# Designing a minibinder against Archease

The target was Archease from unclassified Candidatus Omnitrophota.

Target sequence: MNDRQPYEFFDHTADIGIRAEAPTLGELLVRMAQGLTELLVEQSHIEAIEERAVRLEAPDATSLLLAWLKELLYWFSAEGFLPSRYELTDVGPTSLRGVVRGERFDPQRHQQGREVKAITRHLLRVEERGGRWHGEVIVDI

Starting binder: QSPWWAEAALNSPLYRRFFMEELGLSEEQIREFLGKFSFRDFYRYAGSLRRAVEEYERRRRAAAQ

Backbone model:
């Protein structure tokens, strides 16, 4: 038996995956955003009273999903913005445009969920199979 | 000057009462205290704060009987 150290290492990180499918890429992006929002606040009604324009470009649909979720996480981390409505009008594999509506986190009306530290590249993918779009990503909690 | 989440807390009667009555802080002290947190820190502890506020309100209501 080896000597015991005065300390130990333990598993500190719990990751969570978000997975969705949809008939279009635009709807897939919305469903993935809804998953992220549900992690951030639990079972909370989010009023659609503040509007934000969004315009993103990326080399492919997988990179576009990453950019999309990172933008939403940034809006939350920096300004407490929680989306509830999406009007994505120009969505392709390499770009999206539109408007997102929501409100800022209010501790009296919104229940804190999990702190999401980062959107990772782990299991990150977007693909079209059998006429449907599939998306997946691991987020660091 | 003070961050939006500090003003949101001060505009809530329940949170305001908790800070001022249970913790004995002035409005200025509340803004200074909450202003030391980033929003990320404030959010991280929002659930614990909410539970403390709710517990104080329960005790206050019971004492008023």
């Amino acid at each position: 038996m080896n000597d015991r150290q005065p300390y130990e290492f333990f598993d500190h990180t719990a990751d969570i995956g978000i997975r969705a499918e949809a008939p279009t890429l635009g709807e897939l992006l919305v469903r993935m955003a809804q998953g992220l929002t549900e992690l951030l606040v639990e079972q909370s009604h989010i009023e659609a009273i503040e509007e934000r324009a969004v315009r993103l470009e990326a080399p492919d649909a997988t990179s576009l999903l990453l950019a999309w979720l990172k933008e939403l996480l940034y809006w939350f981390s920096a300004e407490g913005f929680l989306p509830s409505r999406y009007e994505l009008t120009d969505v392709g594999p390499t770009s999206l445009r539109g408007v997102v509506r929501g409100e800022r986190f209010d501790p009296q009306r919104h229940q804190q969920g999990r702190e999401v530290k980062a959107i990772t590249r782990h299991l990150l993918r977007v693909e079209e199979r059998g006429g449907r779009w599939h998306g997946e990503v691991i987020v660091d909690i | 000057q003070s961050p939006w989440w500090a003003e949101a807390a001060l505009n809530s009667p329940l949170y305001r009462r908790f800070f001022m009555e249970e913790l004995g802080l002035s409005e200025e002290q509340i803004r200074e205290f909450l202003g030391k947190f980033s929003f990320r820190d404030f959010y991280r502890y929002a659930g614990s704060l909410r539970r403390a506020v709710e517990e104080y309100e329960r005790r206050r209501r019971a004492a008023a009987q």

All structures and outcomes here were computed by a structural model, so they are plausible predictions that have not been tested.

Step 1. Y15R and G47A together left the modelled interaction about unchanged. In helix 2, the binder's Tyr15 had lain against the target's Pro107 and Gln108 and hydrogen-bonded to the Pro107 backbone. Arginine kept the Pro107 packing and formed a salt bridge with the target's Asp106. In helix 4, Ala47 lacked the backbone hydrogen bond that Gly47 had made to the target's Gln112. Gains and losses may have cancelled, and the starting design remained the reference.

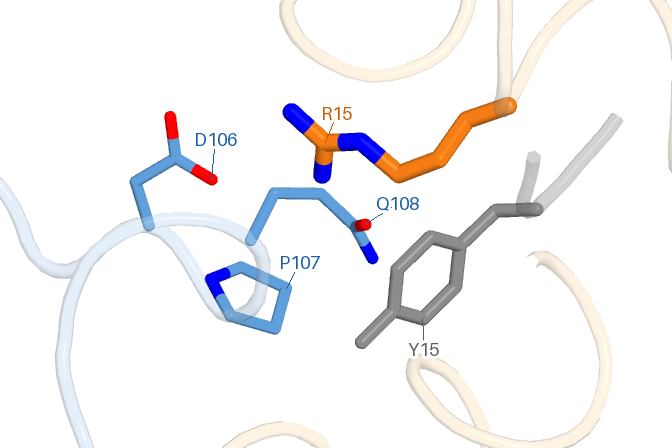
Y15R beside the target's Asp106, Pro107 and Gln108, with the old side chain gray, the new one orange and target residues blue. Only one of the repeated predictions is pictured each time, with dashes for its possible hydrogen bonds; the discussion ignores those that don't recur across predictions.

Step 2. W4T with L14Y made the modelled interaction much weaker, and no reliable pose emerged. Trp4, in the binder's helix 1, had spread its ring over the target's Glu79, Gly80, Arg104 and Phe105, while Leu14 in helix 2 only grazed the target's Gln108. Threonine is too small to cover the same surface, making it the likelier cause, although neither swap was tested alone.

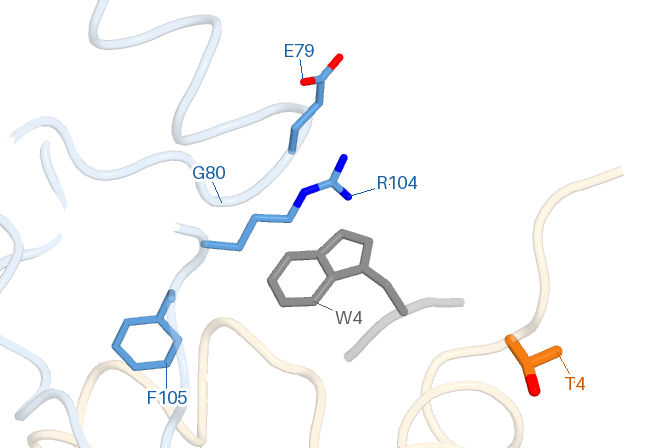
W4T overlaid on the earlier pose, with the target's Glu79, Gly80, Arg104 and Phe105.

Step 3. Y15K was expected to hurt, leaving the binder's placement uncertain. It removed the ring that rested on the target's Pro107 and Gln108. Lysine is positive like the arginine of step 1, so charge alone seemed insufficient here. A flat group, which tyrosine and arginine both offer, may suit the proline better.

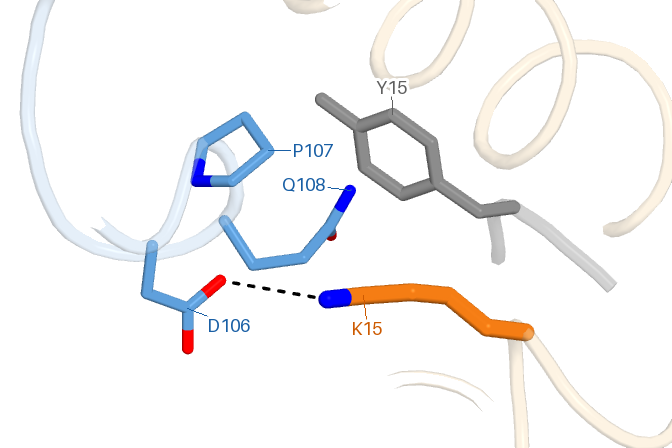
Y15K near the target's Asp106, Pro107 and Gln108.

Step 4. With R44W, the modelled interaction weakened and the pose became uncertain. Arg44, in the binder's helix 4, had made a salt bridge to the target's Glu115 and a backbone hydrogen bond to its Gln112. Tryptophan cannot form that bridge, and its rigid bulk may have fitted poorly beside this polar loop.

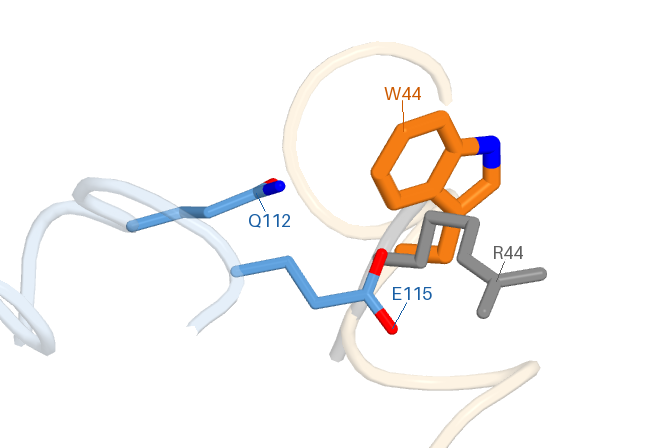
R44W with the target's Gln112 and Glu115.

Step 5. F42P was expected to hurt badly, and the model found no convincing pose. The binder's Phe42 had packed against the target's Phe105 and Pro107. Proline removed the aromatic ring and also lacks the backbone NH that a helix needs, so it may have distorted helix 4, which carried much of the interface.

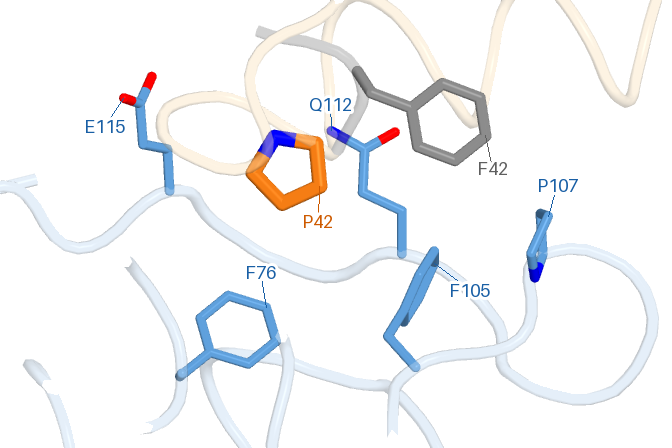
F42P overlaid on the earlier pose, near the target's Phe76, Phe105 and Pro107.

Step 6. S12H weakened the modelled interaction and gave no dependable pose. From the loop before helix 2, the binder's Ser12 had touched and hydrogen-bonded to the target's Gln108. Histidine can also form hydrogen bonds, but its larger ring probably could not do so in the space that serine occupied.

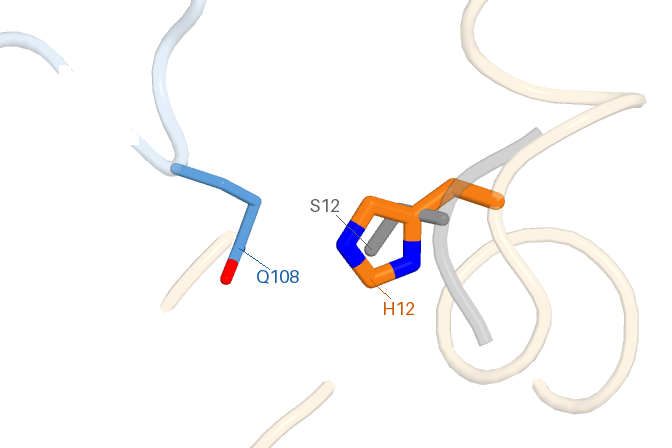
S12H beside the target's Gln108.

Step 7. R50Y was expected to hurt, and the binder's position became unclear. Arg50, in helix 4, had only brushed the target's Pro107, Gln108, His110 and Gln111, so its contacts explained little. A flexible hydrogen-bond donor may suit this loop better than a stiff ring.

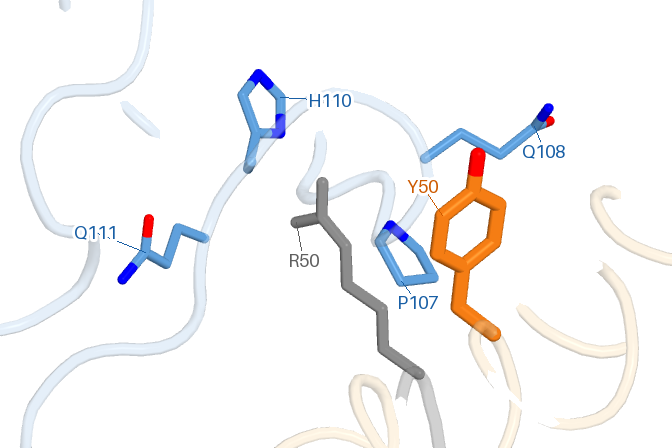
R50Y near the target's Pro107, Gln108, His110 and Gln111.

Step 8. Combining Y43S with R50Y gave a much weaker modelled interaction, with no settled pose. Tyr43, in the binder's helix 4, had packed among the target's Phe76, Phe105, Gln112, Arg114 and Glu115 and hydrogen-bonded to the backbone of its Leu40 and Arg114. Serine keeps a hydroxyl but has neither the reach nor the ring. Since R50Y alone had cost less, Y43S probably added to the damage.

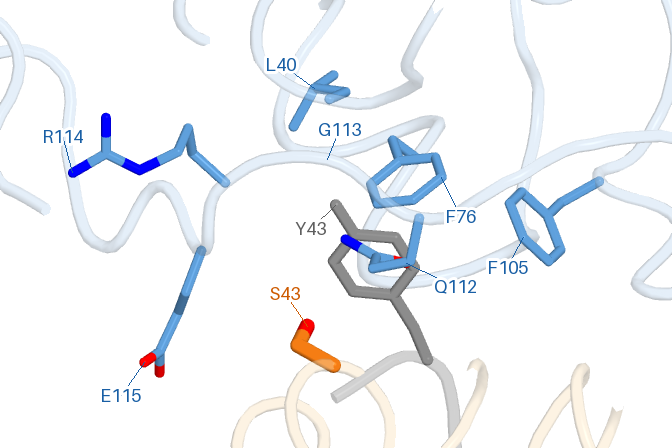
Y43S among the target's Leu40, Phe76, Phe105 and Gln112 to Glu115.

Step 9. R44Q made little difference to the modelled interaction, and the reference stayed. The binder's Gln44 held no lasting target contact, while its Trp4 gained hydrogen bonds to the backbone of the target's Phe76 and Ser77. The Arg44 salt bridge thus appeared dispensable, suggesting that the trouble in step 4 came from tryptophan's bulk more than from the lost charge.

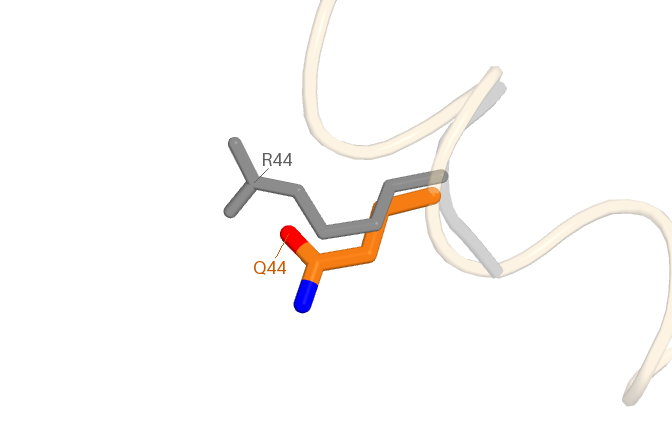
R44Q with the old binder overlaid on the new pose, and no target residue near enough to draw.

Step 10. A46Q was expected to hurt, and no clear pose was found. Ala46, in the binder's helix 4, had rested its methyl group on the target's Phe105. Glutamine probably brought a polar amide against that nonpolar ring, where it would be poorly compensated for losing water.

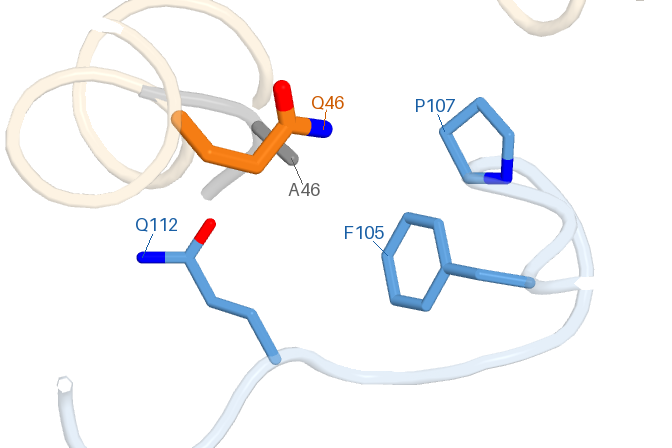
A46Q beside the target's Phe105, Pro107 and Gln112.

Step 11. Y43D greatly weakened the modelled interaction, leaving no trustworthy pose. Like serine, aspartate is too short to reproduce the packing and hydrogen bonds of the binder's Tyr43, and it would also put a negative charge near the target's Glu115. Both replacements pointed to this tyrosine as an anchor.

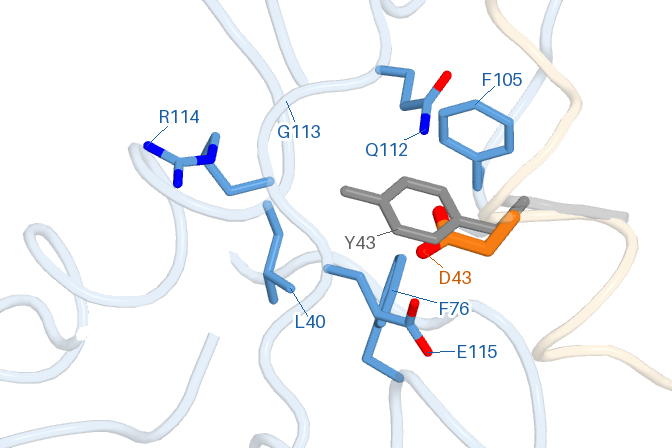
Y43D overlaid on the earlier pose, among the target's Leu40, Phe76, Phe105 and Gln112 to Glu115.

Step 12. Under A46P the modelled interaction became weaker and the pose doubtful. Proline is nonpolar, which should suit the target's Phe105, but it probably disturbed the helix that had held the binder's Ala46 against that ring.

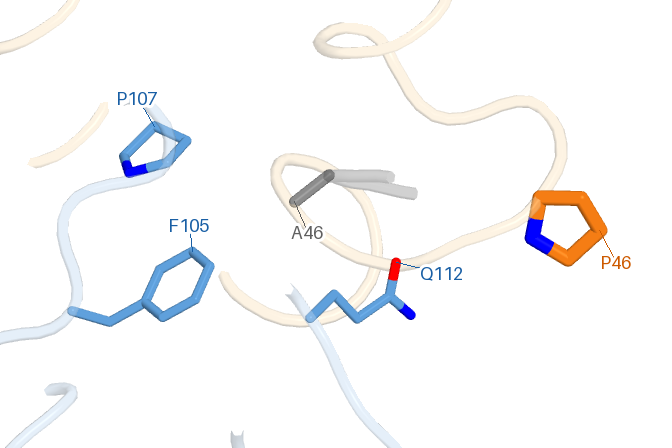
A46P overlaid on the earlier pose, near the target's Phe105, Pro107 and Gln112.

Step 13. A46L strengthened the modelled interaction and became the new reference. The binder's Leu46 kept the contact with the target's Phe105 and also reached its Gln112. Leucine is both nonpolar and comfortable in a helix, which may explain why it differed from glutamine and proline. Elsewhere, the binder's Leu14 gained a backbone hydrogen bond to the target's Gln108, and its Phe39 lost contact with the target's Gly80 and Phe105.

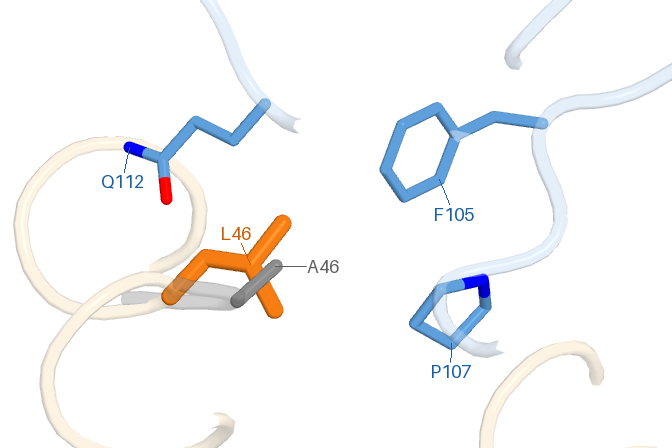
A46L with the target's Phe105, Pro107 and Gln112.

Step 14. L14Q, made on the Leu46 design, was expected to hurt. The binder's Leu14 had packed on the target's Gln108 and bonded to it through the backbone, whereas Gln14 made no persistent contact. Neighbouring Tyr15 also lost its hydrogen bond to the target's Pro107. Helix 2 may have sat less securely in this particular design.

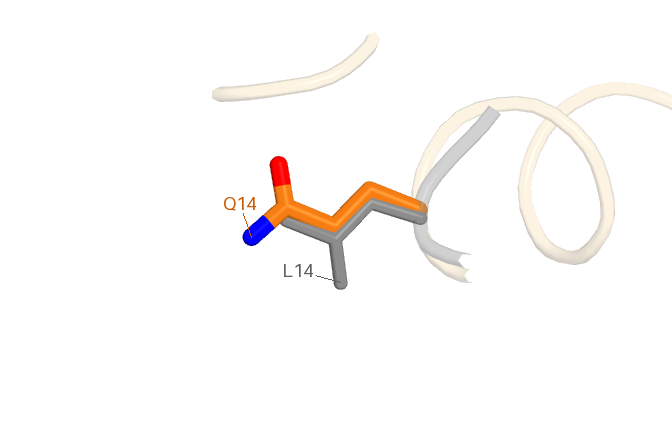
L14Q with the old binder overlaid on the new pose, and no target residue within drawing range.

Step 15. Pairing L14Q with L25M made the modelled interaction far weaker, with no credible pose. The binder's Leu25 lay in a loop and had no regular contact with the target. The drop exceeded that of L14Q alone, so methionine may have affected the binder's own fold, but the contacts did not show this.

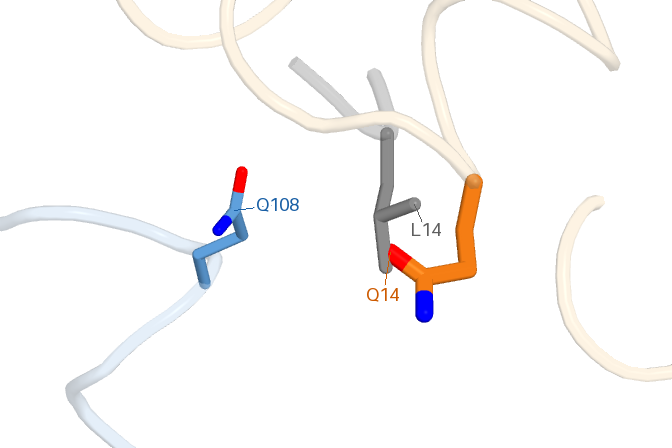
L14Q beside the target's Gln108.

Step 16. F39L was expected to help a great deal, and it joined A46L in the reference. In the binder's helix 4, Phe39 had packed on the target's Phe76 and Ser77, and leucine retained only the Ser77 contact. Meanwhile, the binder's Phe42 came against the target's Phe105, Ser12 against Gln108, and Tyr43 against Glu115 in place of Phe105. The smaller side chain may have let the helix settle better, although these shifts did not fully explain so large a gain.

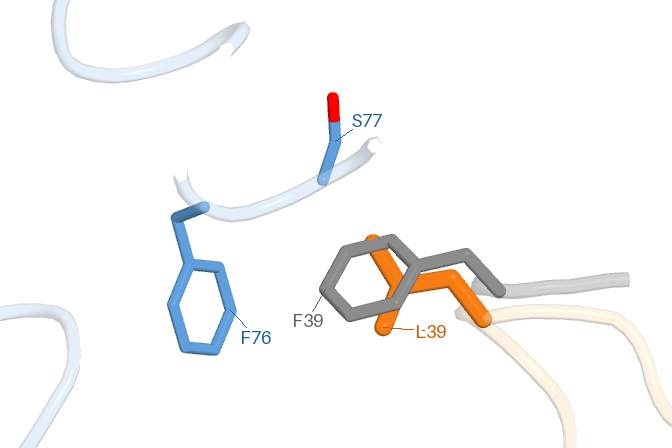
F39L beside the target's Phe76 and Ser77.

Step 17. With A9V and L14Q together, the modelled interaction grew stronger, and both were carried into the reference. Position 9, in the binder's helix 1, had no stable target contact as either alanine or valine. This time Gln14 preserved leucine's packing and backbone hydrogen bond to the target's Gln108. No new contact accounted for the gain, and valine may have acted through packing within the binder.

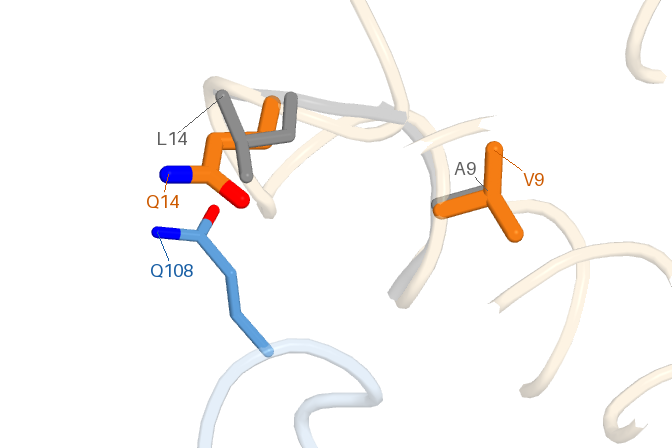
A9V and L14Q, with the target's Gln108.

Step 18. L46G was expected to hurt severely, and the model could not place the binder reliably. Glycine removed the side chain that had covered the target's Phe105 and Gln112, and it also tends to loosen helices. This agreed with the other swaps at position 46, which favored nonpolar bulk on an intact helix.

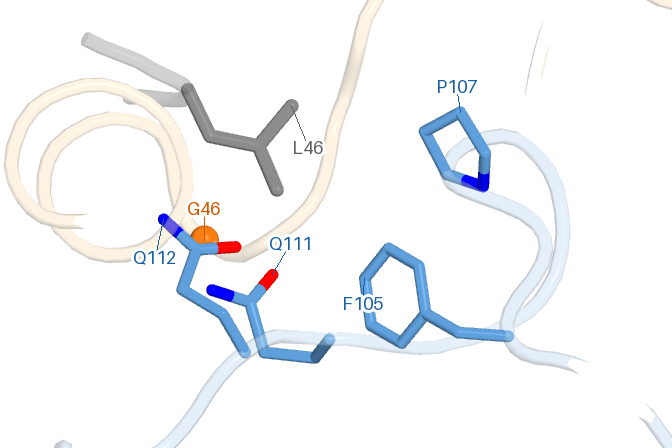
L46G overlaid on the earlier pose, near the target's Phe105, Pro107, Gln111 and Gln112.

Step 19. The reversal Q14L left the modelled interaction essentially the same, so the reference kept Gln14. Both residues packed on the target's Gln108 and made the backbone hydrogen bond, which needs no particular side chain. Because Val9 performed about equally with either, A9V was the likely source of the gain in step 17.

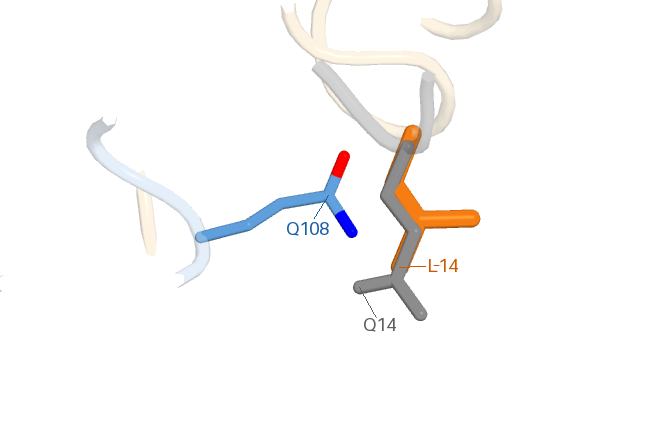
Q14L beside the target's Gln108.

The best design came from step 17 and carried A9V, L14Q, F39L and A46L. Its modelled interaction was much stronger than that of the starting binder, and its pose was predicted with confidence.

Final binder: QSPWWAEAVLNSPQYRRFFMEELGLSEEQIREFLGKFSLRDFYRYLGSLRRAVEEYERRRRAAAQ

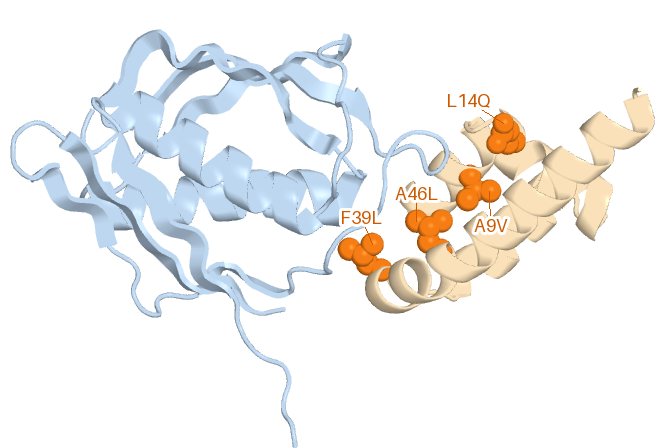
The final complex, with the target pale blue, the binder pale orange and the side chains that differ from the start as orange spheres.

For this target, the predictions favored a helix carrying tyrosine at binder position 43 and leucines at 39 and 46. In the final model, Tyr43 packed against the target's Phe76 and Gln112 to Glu115 and hydrogen-bonded to the backbone of its Leu40. Leu39 rested on the target's Phe76, and Leu46 on its Phe105 and Gln112. From helix 1, the binder's Trp4 covered the target's Phe76, Ala78 to Gly80 and Phe105, a role that probably needs a large ring.

Along the target's loop from Asp106 to Gln112, the predictions favored a small hydrogen-bonding serine at binder position 12, a flat side chain at 15, and arginine at 50, which formed hydrogen bonds there in the final model. The binder's Arg40 paired with the target's Glu115, but was never varied. Position 44 accepted arginine or glutamine, and position 14 accepted leucine or glutamine in the design carrying Val9 and Leu39. Valine was favored at 9 despite lying away from the target.

The predictions argued against proline in helix 4, short polar residues at 43, glutamine or glycine at 46, lysine at 15, and aromatic rings at 12, 44 or 50.